# Side-chain swaps in a nanobody against a Sphingobacterium 2Fe-2S protein

The target was a 2Fe-2S iron-sulfur cluster-binding protein from Sphingobacterium.

Target sequence: MELINYKKVNIEVIDRDGSQKKNTIEINTEDNLMEVLKKSNYDMRATCGGMGLCADCHCEILSGFNNFPALTDQECETLDTLPMIFPKSRLACQIRTGIYLSNIKIRLINLL

Starting nanobody, numbered sequentially along the chain: EVQLVESGGGLVQAGGSLRLSCVASGITSRLLLVAWYRQPPGNERDWVATIGTRQTSYADSVKGRFTVSRDNAKNTLYLQMNSLEPEDTATYYCWDMQRDIWGQGTLVTVSS

The two are predicted to dock like this:
Amino acid sequence: MELINYKKVNIEVIDRDGSQKKNTIEINTEDNLMEVLKKSNYDMRATCGGMGLCADCHCEILSGFNNFPALTDQECETLDTLPMIFPKSRLACQIRTGIYLSNIKIRLINLL
Amino acid sequence: EVQLVESGGGLVQAGGSLRLSCVASGITSRLLLVAWYRQPPGNERDWVATIGTRQTSYADSVKGRFTVSRDNAKNTLYLQMNSLEPEDTATYYCWDMQRDIWGQGTLVTVSS
């Protein structure tokens, strides 16, 4: 019997109602940040499917944004469709899980 | 290499207006997500506004007074500042969000 070997990190999430909670998430090669937020029971309305079209994916990185992947042309085009963005706005579906997520603080953005 | 150069700063009396320019060089014409920031004397840089090709976003402190626009044929972004207050005194910078490139800044001084 082999032990299942997972890496886990903690992230802080401010939900759309203003509530704040520390979450333990698993790092693996199959998930992006949107998917781990769904697994943590956040409302990520999955019309996006990870294609970079999710309005529900929009979040703001409040701290811990060092070593985040650079914005691609596609992510920029999708952010450009939103009625409001912030300088540290990202699409959670475009952020693969990794150790750089450890101790970040994010805010989920209202879609209305 | 991409460069951003701000201009149009100067001394203006409270209630006055200024129009700042940010000229991009070293790029082919493309969609840009560009933010305006300002740094008051002795303080950190504060976000002012963001402009893409389809959206604009403003900090609450400047909403209704400042307007961002762009002229893609000239690779130039503008910040129209109206109803200026002494608290708007700062060095104003443009920032290319995708490429993480800053201009050198242009000083705006608003006297009472």

All structures and binding changes described here were predicted by a computational model, not measured.

## Round 1: Arg54Ile/Thr56Ile

Two CDR2 residues became isoleucine. Arg54 had held target Asp80 through a salt bridge and a backbone hydrogen bond, while Thr56 had only grazed target Pro83. The variant ranked worse than its parent, the starting design, and was dropped.

It had no reliable pose. Loss of the charge pair was a plausible cause, although the two swaps were not separated.

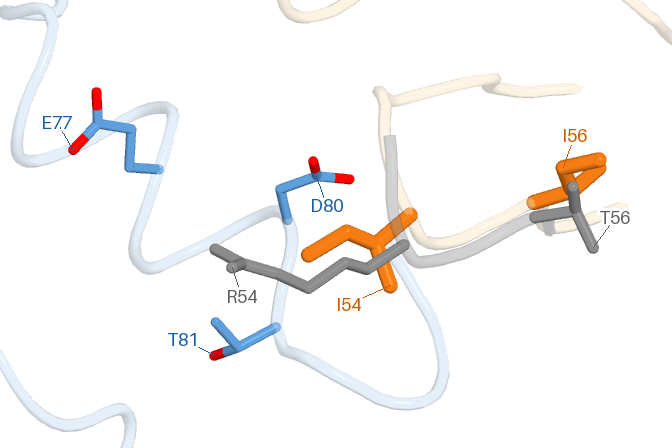
Arg54Ile/Thr56Ile near target Glu77, Asp80 and Thr81, with old side chains gray, new ones orange and target residues blue. Throughout, dashed lines are the polar contacts of just the one model drawn; some don't hold up in repeat predictions, and the text doesn't count them.

## Round 2: Gly52Asp

Gly52 in CDR2, in marginal contact with target Asp80, became aspartate. Computed binding went down sharply, and the parent stayed.

The model could not place the variant with confidence. The new carboxylate may have crowded the site or repelled the target's aspartate.

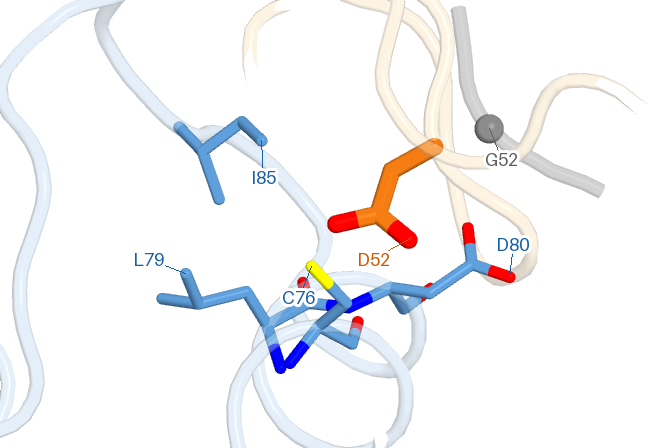
Gly52Asp laid onto the parent's pose, beside target Cys76, Leu79, Asp80 and Ile85.

## Round 3: Arg54Gly

This swap removed the CDR2 side chain that paired with target Asp80. It was predicted to be very harmful and was discarded.

No dependable pose emerged. Both replacements of Arg54 had removed its positive charge, suggesting that the salt bridge mattered. Glycine may also have loosened the loop.

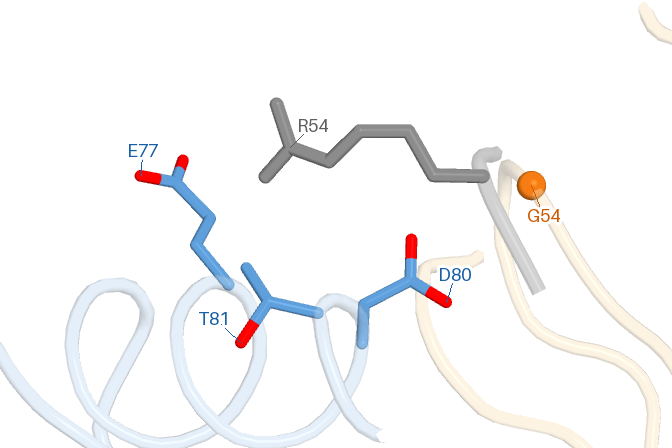
Arg54Gly near target Glu77, Asp80 and Thr81.

## Round 4: Gln55Tyr/Gln98Tyr

Two glutamines became tyrosine. Gln55 in CDR2 had rested against target Asp80 and Ile85. Gln98 in CDR3 had touched target Leu71 and Cys76 and hydrogen-bonded to Asp73. By the score, the pair was far inferior to the parent, which was retained.

The variant's contacts were uncertain. Either ring might have been too bulky for a site occupied by a flexible amide.

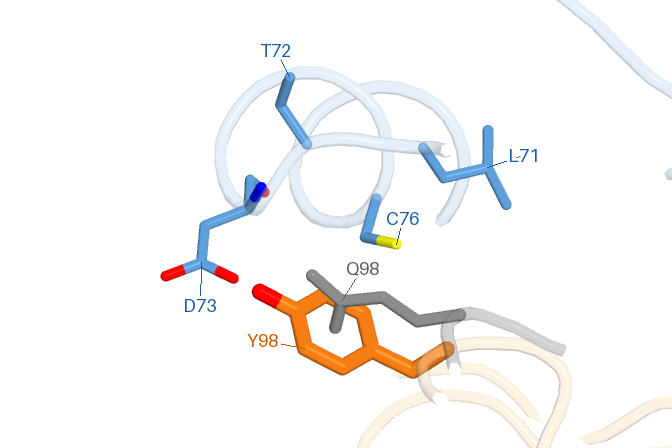
Gln98Tyr laid onto the parent's pose, beside target Leu71, Thr72, Asp73 and Cys76.

## Round 5: Thr53Asn

Asparagine replaced Thr53, a CDR2 residue that had hydrogen-bonded to target Asp80 through both backbone and side chain. The variant ranked better and became the parent.

Asn53 kept only the backbone bond. The threonine hydroxyl therefore seemed dispensable, but the contacts did not explain the gain.

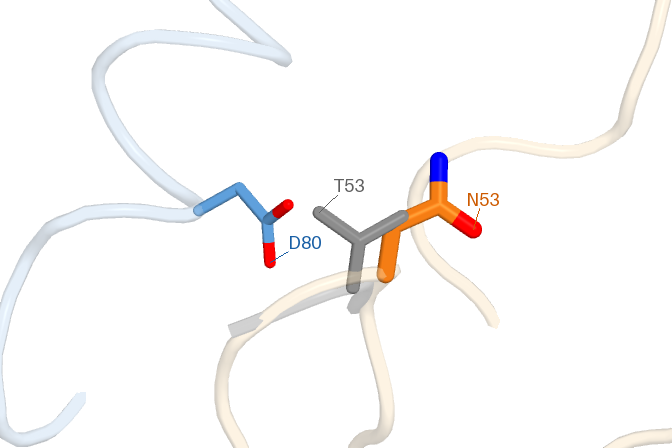
Thr53Asn beside target Asp80.

## Round 6: Met97Ile/Gln98His

Both swaps fell in CDR3. Met97 had lain against target Leu71 and Ile85. Gln98 had touched target Leu71 and Cys76, with hydrogen bonds to Asp73 and the Leu71 backbone. The model judged the variant much less likely to bind, and it was set aside.

No pose could be trusted. Branching at position 97 or a ring at 98 could have disturbed the loop's fit.

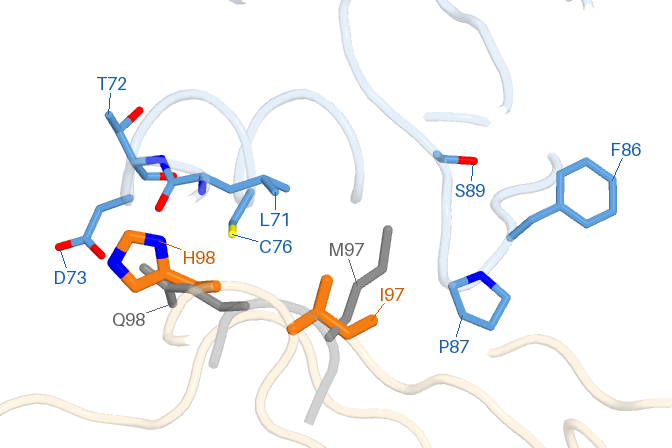
Met97Ile/Gln98His among target residues including Leu71, Asp73, Cys76 and Pro87.

## Round 7: Leu33Asp/Tyr58Arg

Leu33 in CDR1, nestled against target Cys76, Leu79, Asp80 and Ile85, became aspartate. Tyr58 in CDR2, which had brushed target Met84, became arginine. This combination ranked far worse, leaving the parent in place.

The model found no convincing pose. A carboxylate would be costly to bury in a largely nonpolar patch beside another acid, but this round alone could not assign the loss.

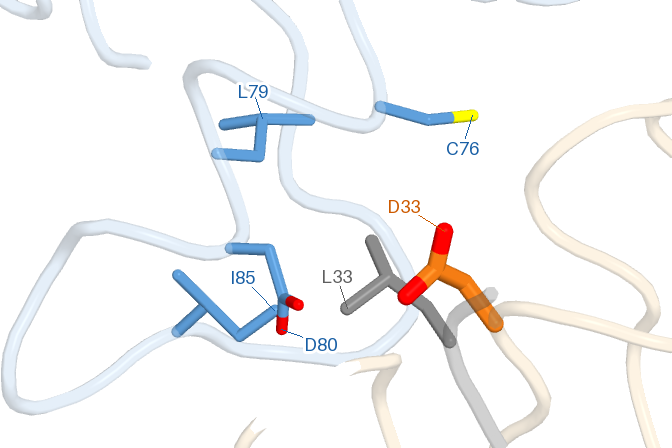
Leu33Asp near target Cys76, Leu79, Asp80 and Ile85.

## Round 8: Asn53Asp/Tyr58Arg

In CDR2, Asn53 had made a backbone hydrogen bond to target Asp80, and Tyr58 had scarcely reached target Met84. Swapping them for aspartate and arginine was predicted to be harmless but no improvement, so the parent stayed.

Asp53 kept the backbone bond despite the nearby like charge, though binder Leu33 lost contact with target Asp80. Arg58 remained peripheral. Its tolerance here suggested that Leu33Asp had caused the previous round's loss.

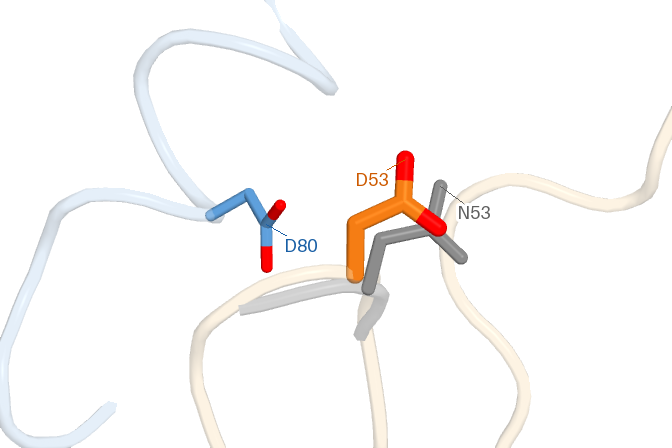
Asn53Asp beside target Asp80.

## Round 9: Asp100Phe

Asp100 in CDR3, which had made no lasting target contact, became phenylalanine. Computed binding went up, and the swap was carried forward.

The ring settled against target Phe65, Asn66 and Leu71, and binder Trp95 also gained contact with Phe65. The aromatic side chain probably extended the interface over nonpolar surface poorly suited to aspartate.

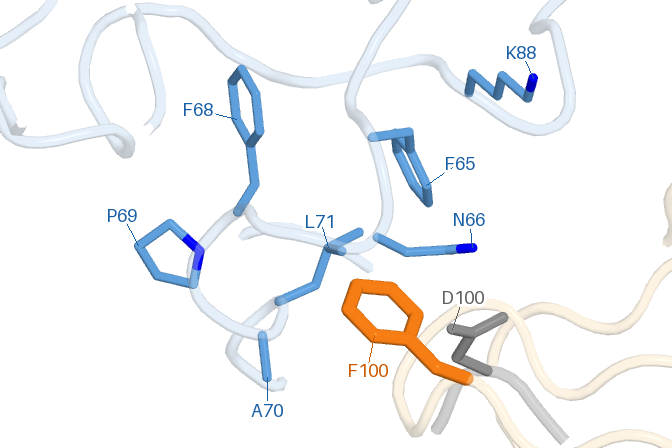
Asp100Phe among target residues including Phe65, Asn66, Phe68 and Leu71.

## Round 10: Gly52Glu

Glutamate was tried at Gly52, the CDR2 position just within reach of target Asp80. The prediction was that this swap was very harmful, and glycine was kept.

Again the pose was unresolved. With both acids faring badly, crowding, repulsion or a need for glycine's backbone flexibility all remained possible. No neutral residue was tried to help distinguish them.

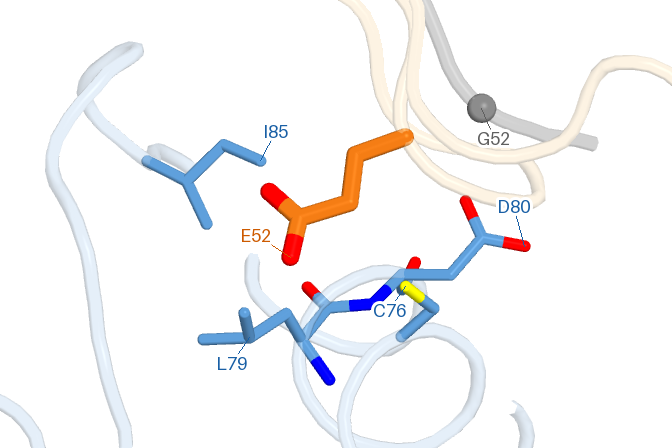
Gly52Glu laid onto the parent's pose, beside target Cys76, Leu79, Asp80 and Ile85.

## Round 11: Gln55His

Histidine replaced Gln55 in CDR2, which had touched target Asp80 and Ile85 and bonded to Asp80 through its backbone. The variant was inferior by the score and was not kept.

His55 traded those contacts for a hydrogen bond to the target's Leu82 backbone. Binder Leu33 lost target Ile85, while binder Trp47 and Ser57 lost target Met84. The new bond apparently did not repay the lost packing.

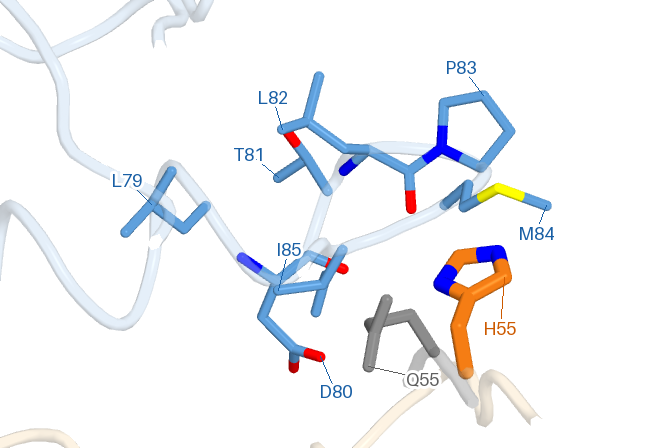
Gln55His beside the target stretch from Leu79 to Ile85.

## Round 12: Gln98Thr/Phe100Trp

In CDR3, threonine replaced Gln98, which had touched target Cys76 and bonded to Asp73 and the Leu71 backbone. Tryptophan replaced Phe100, which had covered target Phe65, Asn66 and Leu71. Computed binding fell steeply, so neither swap was adopted.

The model gave no firm placement. Threonine may have been too short for glutamine's bonds, or tryptophan too large for the patch.

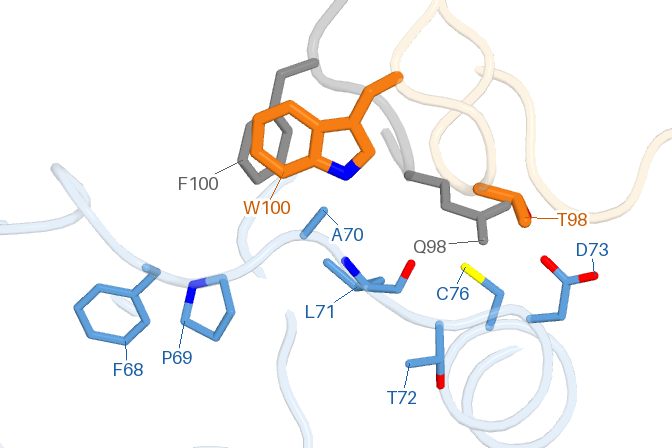
Gln98Thr/Phe100Trp near target residues including Phe68, Leu71, Asp73 and Cys76.

## Round 13: Gln55Ile/Ser57Gln

Gln55, which had lain against target Asp80 and Ile85, became isoleucine. Its CDR2 neighbor Ser57, which had touched target Met84 and bonded to the Ile85 backbone, became glutamine. By the model, the variant was more likely to bind, and it became the parent.

Both positions kept their hydrogen bonds, while Ile55 added packing with target Met84 and Gln57 with Ile85. Binder Arg54 reached target Thr81, and binder Gln98 gained a backbone-to-backbone bond with target Leu71, although binder Trp47, Thr50 and Met97 each lost some packing. Better coverage of the target's Met84 and Ile85 by the new side chains may have helped, but neither swap was tested alone.

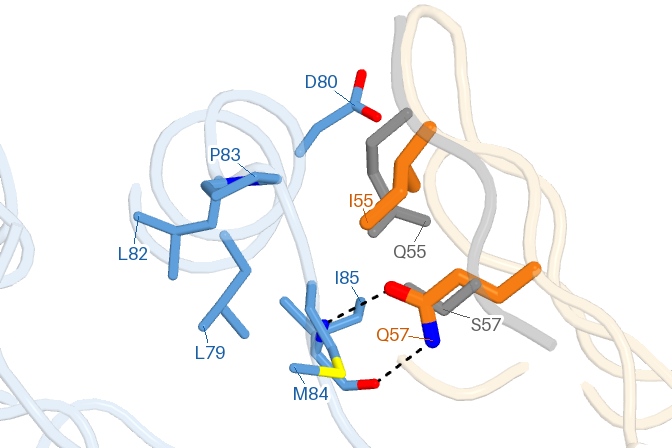
Gln55Ile/Ser57Gln near target residues including Asp80, Met84 and Ile85.

## Round 14: Asn53Asp/Ile55Pro

Aspartate and proline replaced two CDR2 residues whose backbones had bonded to target Asp80. Ile55 had also rested against target Asp80, Met84 and Ile85. The pair ranked far worse and was rejected.

Asp53 kept its bond, but Pro55 made no stable contact. Binder Gln57 lost target Met84 and its bond to Ile85, and binder Leu33 lost target Leu79. Since Asn53Asp had been tolerated in round 8, the likelier cause was proline, which has no backbone NH to donate.

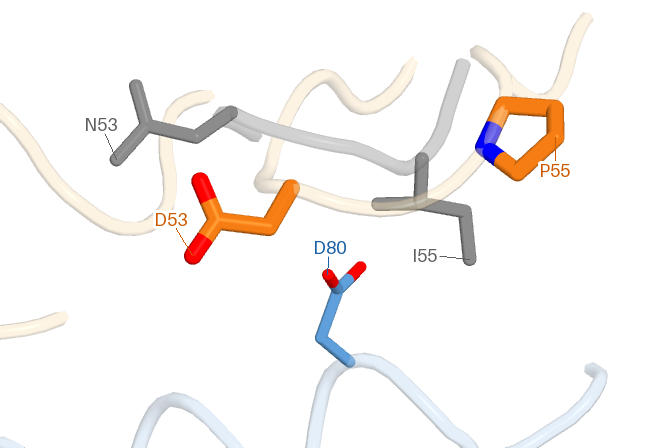
Asn53Asp/Ile55Pro beside target Asp80, with the parent laid onto the new pose.

## Round 15: Gln57Phe/Gln98His

Gln57 in CDR2 had touched target Met84 and Ile85 and bonded to the latter's backbone. Gln98 in CDR3 had engaged target Leu71, Asp73 and Cys76. With phenylalanine and histidine in their places, the design was far inferior by the score, and the parent stood.

Phe57 kept the packing but lost the hydrogen bond. His98 kept the side-chain bonds but lost the backbone-to-backbone bond with target Leu71. Binder Ile55 also lost its bond to target Asp80. The thinner hydrogen-bond network probably mattered, whichever swap was responsible.

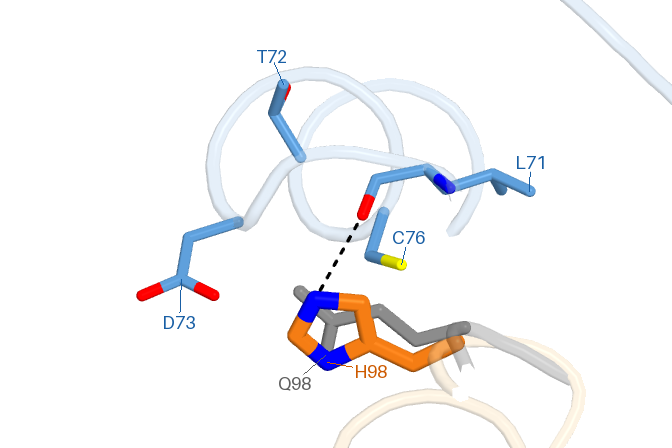
Gln98His beside target Leu71, Thr72, Asp73 and Cys76.

## Round 16: Thr56Lys/Phe100Tyr

Thr56 in CDR2, with no persistent target contact, became lysine. Phe100 in CDR3, by then against target Phe65, Pro69, Ala70 and Leu71, became tyrosine. Together the swaps were predicted to be helpful, and both were kept.

Tyr100 lay against target Phe65, Phe68 and Leu71 and hydrogen-bonded to Arg90. Binder Trp95 gained target Lys88, while binder Ile55 lost target Met84. The added hydroxyl offered a plausible explanation, but Lys56, though it made no steady contact, might have contributed through its charge.

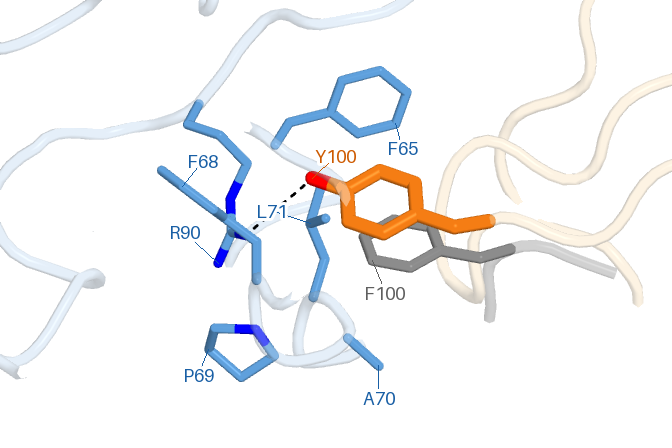
Phe100Tyr among target residues including Phe65, Phe68, Leu71 and Arg90.

## Round 17: Asn53Ile/Ile55Val

Isoleucine and valine replaced Asn53 and Ile55 in CDR2. Both old residues had made backbone bonds to target Asp80, and Ile55 had leaned on target Asp80 and Ile85. Computed binding was essentially unchanged, and the parent was retained.

All those contacts survived, and binder Ala35 gained contact with target Pro87. This fitted the idea that position 53 worked mainly through its backbone and that 55 accepted a smaller branched side chain.

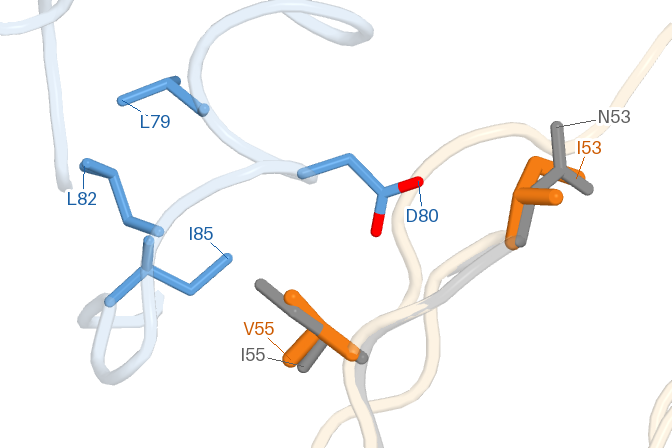
Asn53Ile/Ile55Val near target Leu79, Asp80, Leu82 and Ile85.

## The final design and what the predictions favored

The best design came from round 16 and carried Thr53Asn/Gln55Ile/Thr56Lys/Ser57Gln/Asp100Tyr. It ranked far better than the start, and its interface was predicted with confidence.

Final sequence: EVQLVESGGGLVQAGGSLRLSCVASGITSRLLLVAWYRQPPGNERDWVATIGNRIKQYADSVKGRFTVSRDNAKNTLYLQMNSLEPEDTATYYCWDMQRYIWGQGTLVTVSS

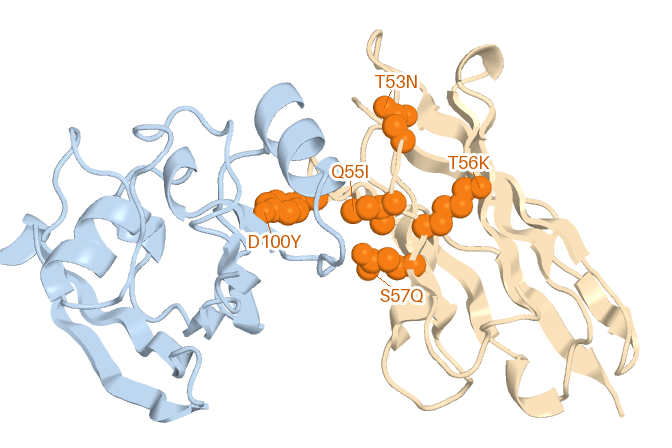
The final complex, with the target pale blue, the binder pale orange and side chains that differ from the start as orange spheres.

The predictions favored a CDR2 that gripped target Asp80 through the backbones of positions 53 to 55 and the charge of Arg54. Position 53 accepted varied side chains. A branched aliphatic residue at 55, paired with glutamine at 57, suited the surface around target Met84 and Ile85. In CDR1, nonpolar Leu33 covered target Cys76, Leu79 and Ile85.

In CDR3, the model favored glutamine at 98, bonded to target Leu71 and Asp73. At 100 it favored phenylalanine or tyrosine against target Phe65 and Leu71, with tyrosine also reaching Arg90. Framework Tyr37 and Trp47 joined binder Trp95 and Met97 around target Pro87, although those three aromatics were never varied.

The predictions argued against acids at binder position 52, removal of Arg54 and histidine at 55, and probably against proline at 55 and aspartate at 33. Every replacement of Gln98 also ranked far worse, though always alongside another swap, so keeping that glutamine was the safer choice.